# Fitting a nanobody to an exposed strand edge

The edge of a β-strand offers backbone hydrogen bonds, but only to a partner that comes close and also accommodates the side chains around it. At this site on Craniofacial development protein 2-like, from aphids (Aphididae), those side chains are a mixture of hydrophobic groups that favor burial and charges that need water or a partner.

Target sequence: MDLCIGTWNVRSMYRTGTLTTVVSCLERYRLDITAVQEIRWDGSGSIKSQGNTILYSGGEKHERGVGFIIKDKFLPNVVKFEPISDRICYIEFKCKWFNIVIVNCYAPTEDKSEEVKMLFTMS

Starting nanobody: QVQLVESGGGLVQAGGSLRLSCAASGFTVRNYVMYWYRQAPGKEREWVAAILISIGSTEYADSVKGRFTISRDNAKNTVYLQMNSLKPEDTAVYYCYVFVYGDYWGQGTQVTVSA

Folding the sequences together gives this model.
Amino acid sequence: MDLCIGTWNVRSMYRTGTLTTVVSCLERYRLDITAVQEIRWDGSGSIKSQGNTILYSGGEKHERGVGFIIKDKFLPNVVKFEPISDRICYIEFKCKWFNIVIVNCYAPTEDKSEEVKMLFTMS
Amino acid sequence: QVQLVESGGGLVQAGGSLRLSCAASGFTVRNYVMYWYRQAPGKEREWVAAILISIGSTEYADSVKGRFTISRDNAKNTVYLQMNSLKPEDTAVYYCYVFVYGDYWGQGTQVTVSA
């Protein structure tokens, strides 16, 4: 089983149509789970688009915002999602032999660096 | 001491409705995915529905889409499965499940749907 995980600073999905374009790009690169930054949606929630689900974490304004775009067939493997803030969220993903924790951290620097950390848990 | 306690099962005629509850203790459901599974006699346990509690996102097996609704009440640390338009093939023991640093299953509640 191969699981392709990526990260992408999308630089806003606030405008109508941008989400569809982003998901189309992810399908072309065959990414199964993508940590995304600068979504710029307020609040937290989920949205479905083109066989993918976006789990997102934002604040009170259309600034920053982080989340995960996950192929729908892998949603049953998501055991936890924590929308901590507009700069940090994480998921825990159940695999056969171990679980993966993916932490999406957006560091607000002038260079706009992205930080994604994976933590493997075995139980 | 994570515990899940299902309730609300019973005997119902085809076309009827039931509402199952899963009361959780020993952890807060707040950001976990909570699941319903079912197992008919002589068959393997099968997934029915899931809810990501933190945001209310839900998923359903194709066999129950449009008939079953999973929901939550965070104040009561409880998830529900509203089962409508029940069919005899829905007859099973229904289990609540969560992963909290390990697999935890409830003891199950019997649902029997008569023709």

Residues are numbered sequentially along each chain, without an antibody numbering scheme. All structures and binding outcomes here come from computational prediction, and none has been measured.

Initially, the binder's CDR1 loop pairs with the backbone of target V79 and F81. CDR2 covers the surface around target S46, L55 and F81, while CDR3 reaches target K94. Each round makes one mutation in the best design so far, called the incumbent.

## Round 1

What does S57->N in CDR2 do to binding?

Prediction: Predicted binding is weaker. Binder S57 hydrogen-bonds to target S46, whereas the asparagine variant cannot be placed reliably. Asparagine can also form hydrogen bonds, but its extra length may spoil the geometry. The starting design remains the incumbent.

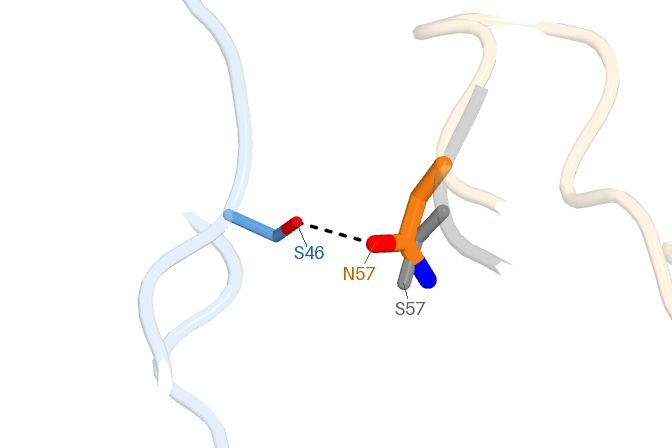
S57->N beside target S46, with the old side chain in gray, the new one in orange and target residues in blue. Each close-up shows one of several predicted models, with close polar atoms joined by dashes; some don't hold up in repeat predictions, and the text doesn't count them.

## Round 2

How does I55->Y in CDR2 fare?

Prediction: Predicted affinity falls sharply. Binder I55 rests against target S44, G45, S46 and F81, and with tyrosine the docking becomes uncertain. A long ring with a polar tip probably fits this spot less well than a compact hydrocarbon. I55 stays.

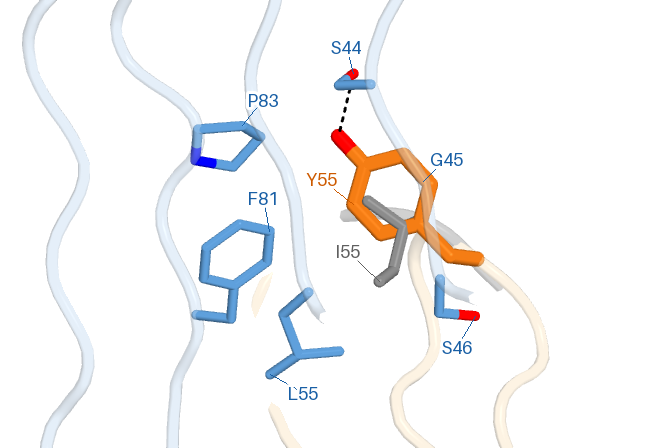
I55->Y among target S44, G45, S46, L55, F81 and P83.

## Round 3

What follows from N31->K in CDR1?

Prediction: The mutation is computed to be unfavorable. Binder N31 lies against target K80 and E82, hydrogen-bonds to E82 and pairs its backbone with target F81. Lysine yields no dependable complex, perhaps because it brings a long, positive side chain near target K80. It is dropped.

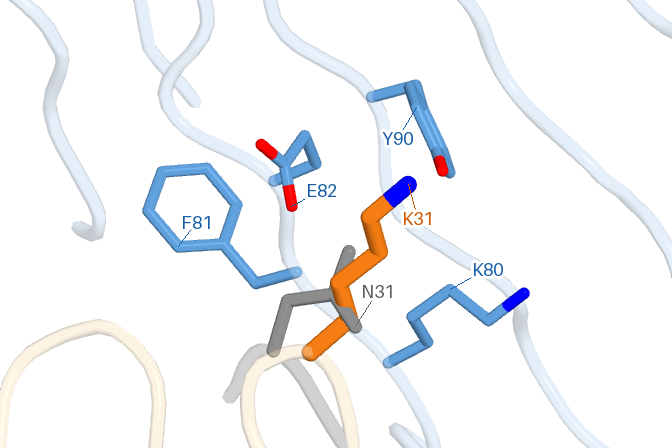
N31->K with target K80, F81, E82 and Y90.

## Round 4

What is the effect of D103->W in CDR3?

Prediction: It is predicted to weaken binding greatly. Binder D103 forms a salt bridge with target K94. Bulky, neutral tryptophan cannot replace that charge pairing, which may be why the variant has no well-defined binding mode. D103 is retained.

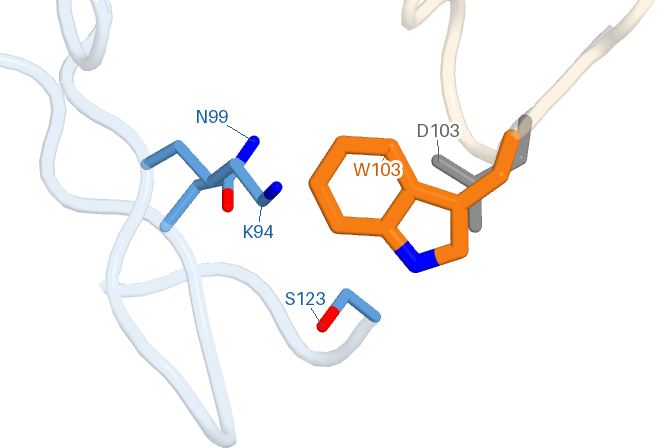
D103->W near target K94, N99 and S123.

## Round 5

How does N31->A in CDR1 compare with the incumbent?

Prediction: Predicted binding is stronger. Alanine gives up the hydrogen bond to target E82 but still touches target K80 and E82 and keeps the backbone bond to F81. The amide thus seems dispensable, and a methyl group may allow close approach with less cost in shedding water. A31 enters the incumbent.

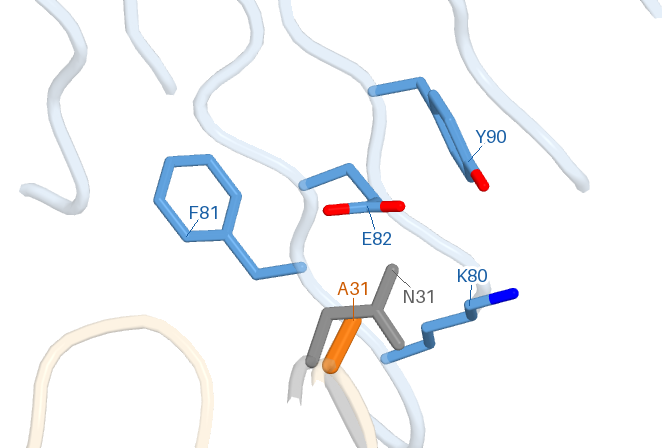
N31->A with target K80, F81, E82 and Y90.

## Round 6

What happens with Y32->F in CDR1?

Prediction: Predicted affinity drops steeply. Binder Y32 lies along target K80, and removing only its hydroxyl leaves the placement of the nanobody in doubt. A polar tip may suit the lysine's surroundings, but the contacts do not explain so large an effect. Y32 stays.

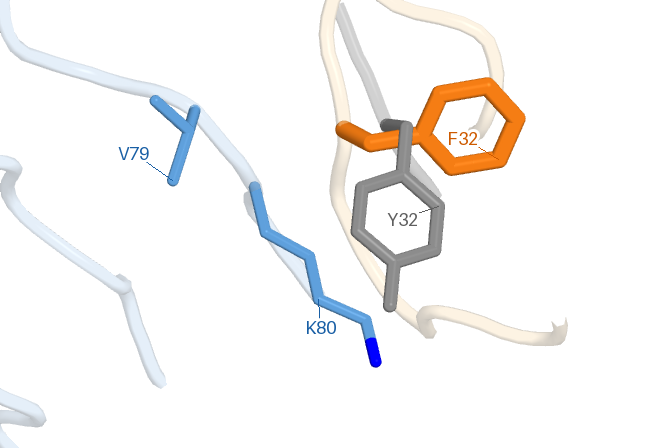
Y32->F, laid onto the earlier design's pose, beside target V79 and K80.

## Round 7

What does A31->E in CDR1 bring?

Prediction: It is computed to be strongly unfavorable. Binder A31 sits against target K80 and E82, while the glutamate variant finds no trustworthy fit. Repulsion from E82 plausibly outweighs attraction to K80 and disturbs the backbone pairing with target F81. The incumbent keeps alanine.

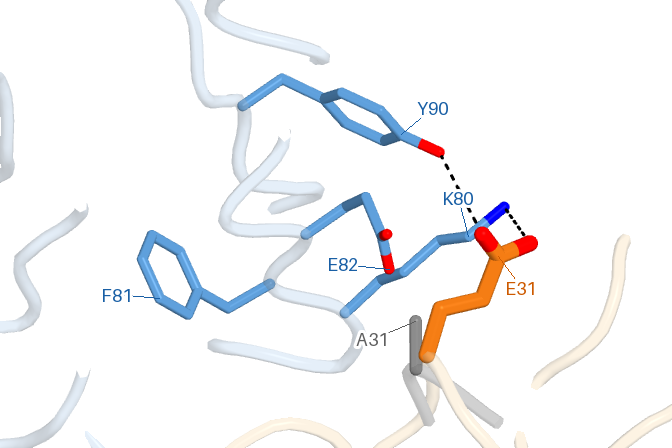
A31->E with target K80, F81, E82 and Y90.

## Round 8

How does binding respond to S54->G in CDR2?

Prediction: Predicted binding is much weaker. Binder S54 hydrogen-bonds to the backbone of target F81 and touches target P83. With glycine, the complex is poorly defined, probably because the side chain is gone and the loop is more flexible. S54 remains.

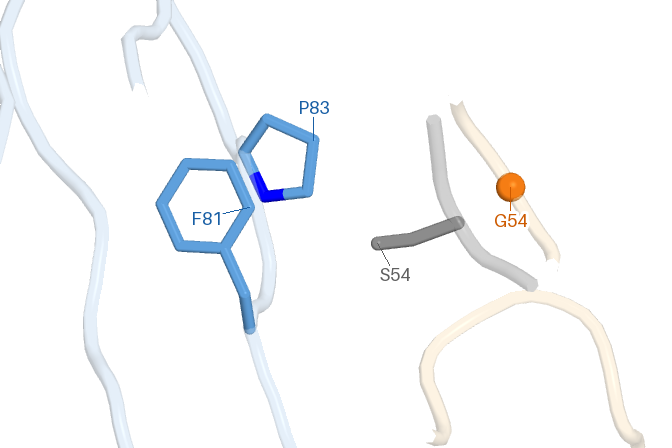
S54->G beside target F81 and P83.

## Round 9

What comes of A31->Y in CDR1?

Prediction: Predicted affinity falls. Tyrosine preserves alanine's contacts with target K80 and E82 and the backbone bond to F81, but neighboring binder R30 loses its salt bridge to E82. The ring seems to add bulk without finding a new partner, though the lost bridge need not be the cause. A31 stays.

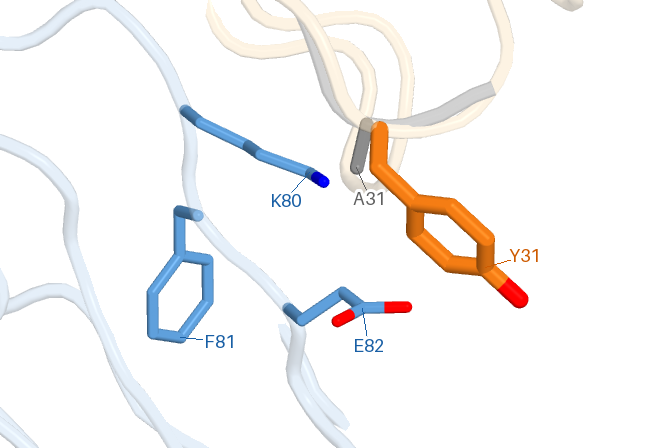
A31->Y with target K80, F81 and E82.

## Round 10

How does L52->Y in CDR2 turn out?

Prediction: It is predicted to weaken binding severely. Binder L52 nestles against hydrophobic target L55 and F81, and the tyrosine variant cannot be docked with certainty. One possible reason is the cost of burying a hydroxyl in a nonpolar patch. The mutation is discarded.

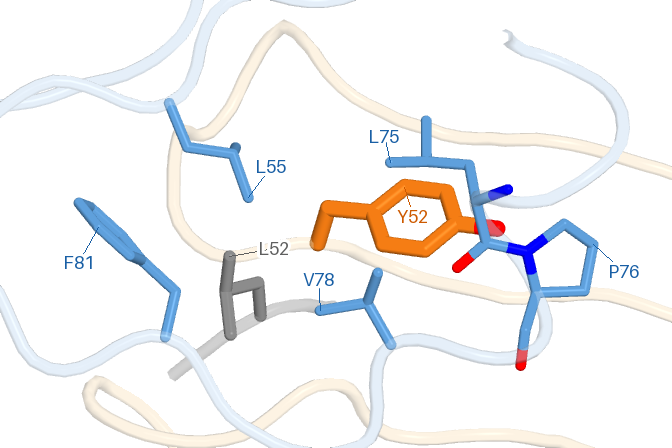
L52->Y among target L55, L75, P76, V78 and F81.

## Round 11

What does the charge reversal R30->D in CDR1 do?

Prediction: Predicted binding is about the same. The salt bridge from binder R30 to target E82 gives way to two negative charges close together. The contacts alone would suggest a penalty, so this pairing may contribute little, perhaps because water screens it. The incumbent retains R30.

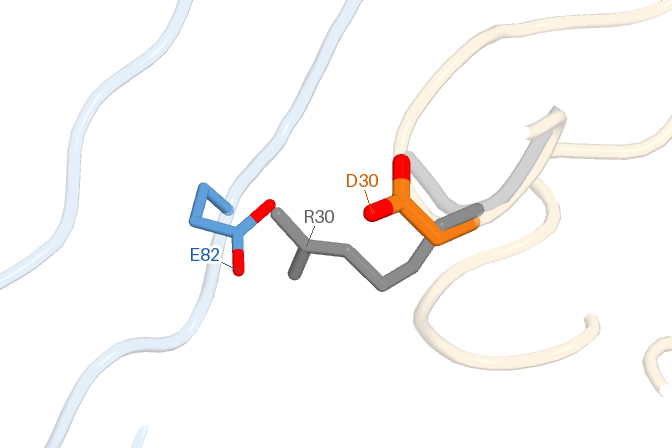
R30->D beside target E82.

## Round 12

What is the outcome of Y32->S in CDR1?

Prediction: The mutation is computed to be unfavorable. Where tyrosine lies against target K80, serine only grazes target V79 and K80, and binder A31 also loses its contact with K80. Serine is apparently too short. Together with round 6, this suggests that both ring and hydroxyl matter, and Y32 stays.

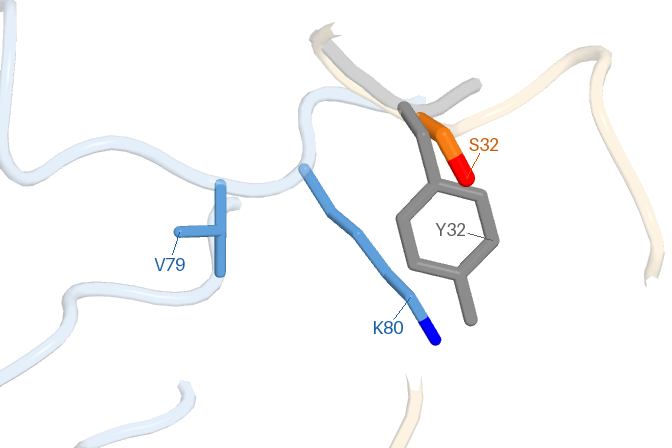
Y32->S beside target V79 and K80.

## Round 13

How does F99->Q in CDR3 affect binding?

Prediction: Predicted affinity is essentially unchanged. In the incumbent, binder F99 touches target V79, K94 and N99. Glutamine keeps the contacts with V79 and K94, suggesting that a flexible chain of similar reach can stand in for the ring. With no clear gain, F99 remains.

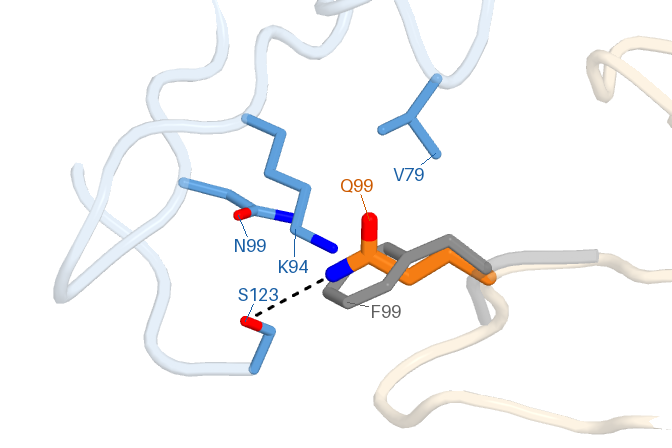
F99->Q with target V79, K94, N99 and S123.

## Round 14

What results from S54->Y in CDR2?

Prediction: Predicted binding is far weaker. Serine fits beside target P83 while bonding to the backbone of target F81, but tyrosine gives no credible arrangement. Its hydroxyl probably lies too far out to make the same bond, and its ring may crowd the loop. S54 is kept.

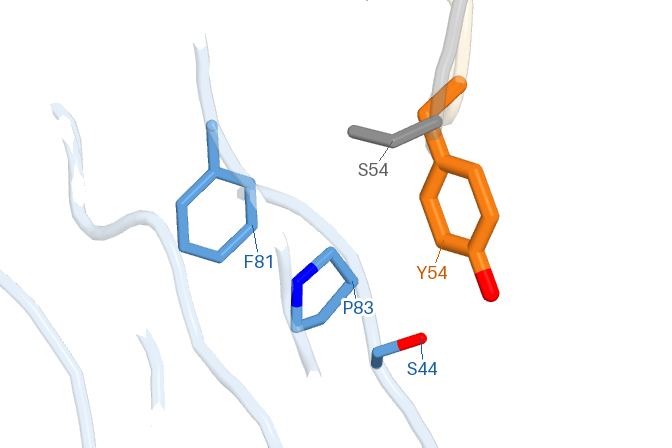
S54->Y with target S44, F81 and P83.

## Round 15

Where does S57->I in CDR2 leave the design?

Prediction: It is predicted to weaken binding. Isoleucine still touches target S46 but cannot make serine's hydrogen bond, and binder I55 loses its own contact with S46. As asparagine also fares poorly, this position seems to favor a short polar side chain. S57 stays.

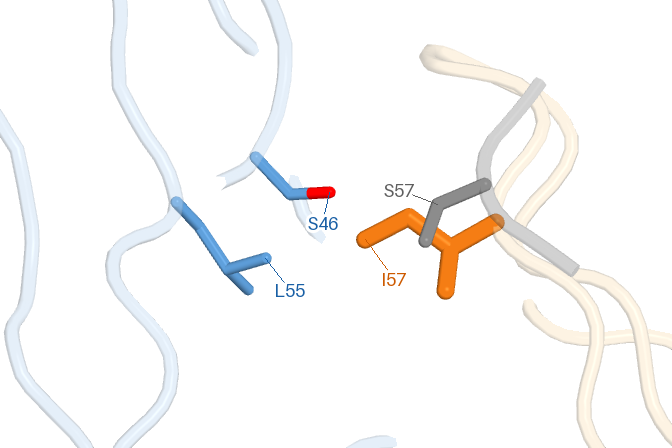
S57->I beside target S46 and L55.

## Round 16

What does Y35->H in CDR1 change?

Prediction: Predicted affinity rises sharply. Binder Y35 hydrogen-bonds to the backbone of target P76 and V78 in the starting design, but only brushes them in the incumbent. Histidine makes no persistent target contact, so the contacts do not explain the gain. Conceivably the smaller ring lets the surrounding surfaces settle together. H35 joins A31 in the incumbent.

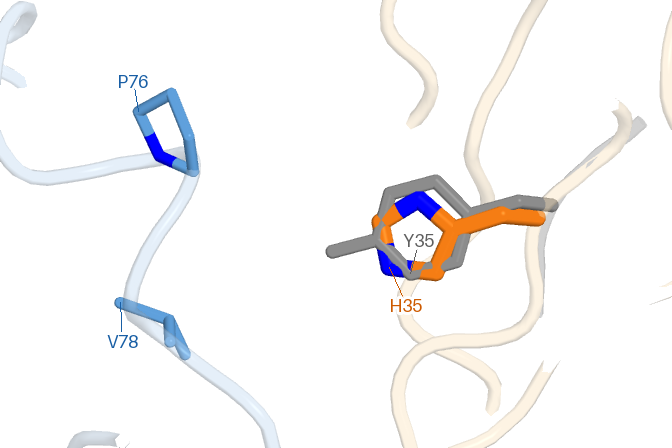
Y35->H near target P76 and V78.

## Round 17

How does L52->F in CDR2 fare?

Prediction: The mutation is computed to be favorable. Phenylalanine keeps leucine's contact with target L55 and exchanges target F81 for V78. Binder V33 now reaches target K80, and binder H35 touches target P76 and hydrogen-bonds to the V78 backbone, although binder F99 loses target K94.

The nonpolar ring may fill this patch better. That points to the hydroxyl as tyrosine's problem in round 10, though that variant also lacks H35. F52 is carried forward.

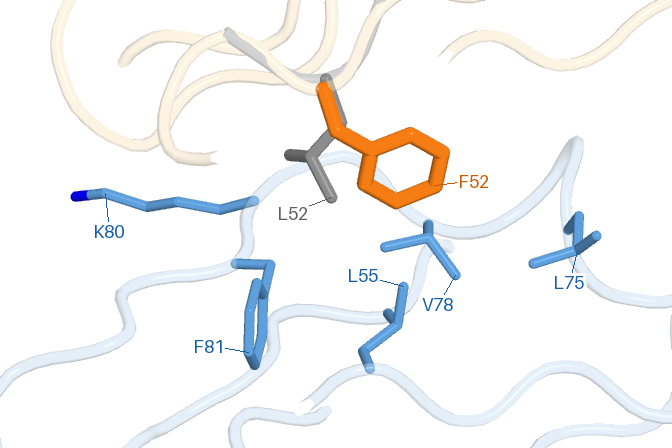
L52->F among target L55, L75, V78, K80 and F81.

## Round 18

What follows from F99->I in CDR3?

Prediction: Predicted binding is much weaker. Binder F99 now spans target V79, E92, N99 and S123, whereas isoleucine reaches only V79 and K94. Binder Y32 gains contact with target V79, but binder V33 parts from target K80, binder H35 loses its bond to target V78, and binder framework residue W47 leaves target P76. A shorter, β-branched side chain may shift the whole interface. F99 stays.

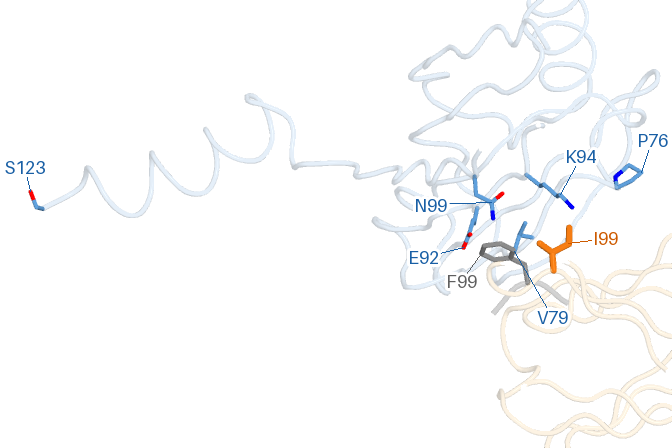
F99->I with target P76, V79, E92, K94, N99 and S123.

## Round 19

What is the effect of S54->F in CDR2?

Prediction: Predicted affinity falls. Phenylalanine maintains contact with target P83 but forfeits serine's hydrogen bond to the backbone of target F81. Binder F52 gains contact with F81, yet this apparently does not make up for the missing bond. S54 is retained.

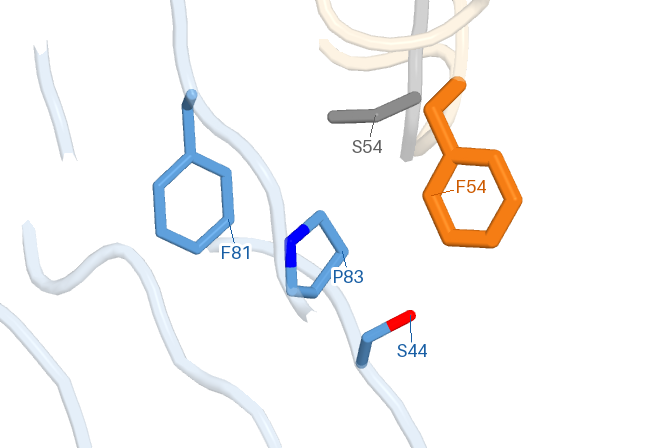
S54->F with target S44, F81 and P83.

## What this target wants from a binder

The best design overall carries N31->A/Y35->H/L52->F. Its predicted binding is far stronger than that of the starting nanobody, and its interface is modelled with confidence.

Final sequence: QVQLVESGGGLVQAGGSLRLSCAASGFTVRAYVMHWYRQAPGKEREWVAAIFISIGSTEYADSVKGRFTISRDNAKNTVYLQMNSLKPEDTAVYYCYVFVYGDYWGQGTQVTVSA

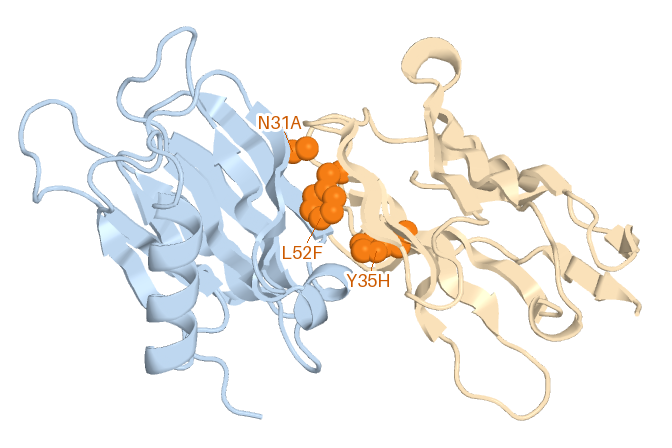
The final complex, with the target in pale blue, the binder in pale orange and the side chains of N31->A/Y35->H/L52->F as orange spheres.

In CDR1, the predictions favor backbone pairing from binder positions 31 and 33 to target F81 and V79. They prefer small alanine at 31, tyrosine at 32 against target K80, and histidine at 35 beside target P76 and V78.

In CDR2, they favor nonpolar side chains at 52 and 55: phenylalanine against target L55 and V78, and isoleucine against target S44, G45 and F81. Binder positions 54 and 57 do best with serines, which hydrogen-bond to the target F81 backbone and to target S46, respectively.

In CDR3, they favor aspartate at 103 opposite target K94 and a side chain with reach at 99, where glutamine matches phenylalanine in an earlier incumbent. Among the other salt bridges, binder E59 to target K48 is present but untested, while binder R30 to target E82 appears dispensable.

The predictions argue against charge or bulk at binder position 31, phenylalanine or serine at 32, tyrosine at 52 or 55, glycine or aromatic rings at 54, larger side chains at 57, isoleucine at 99 and tryptophan at 103.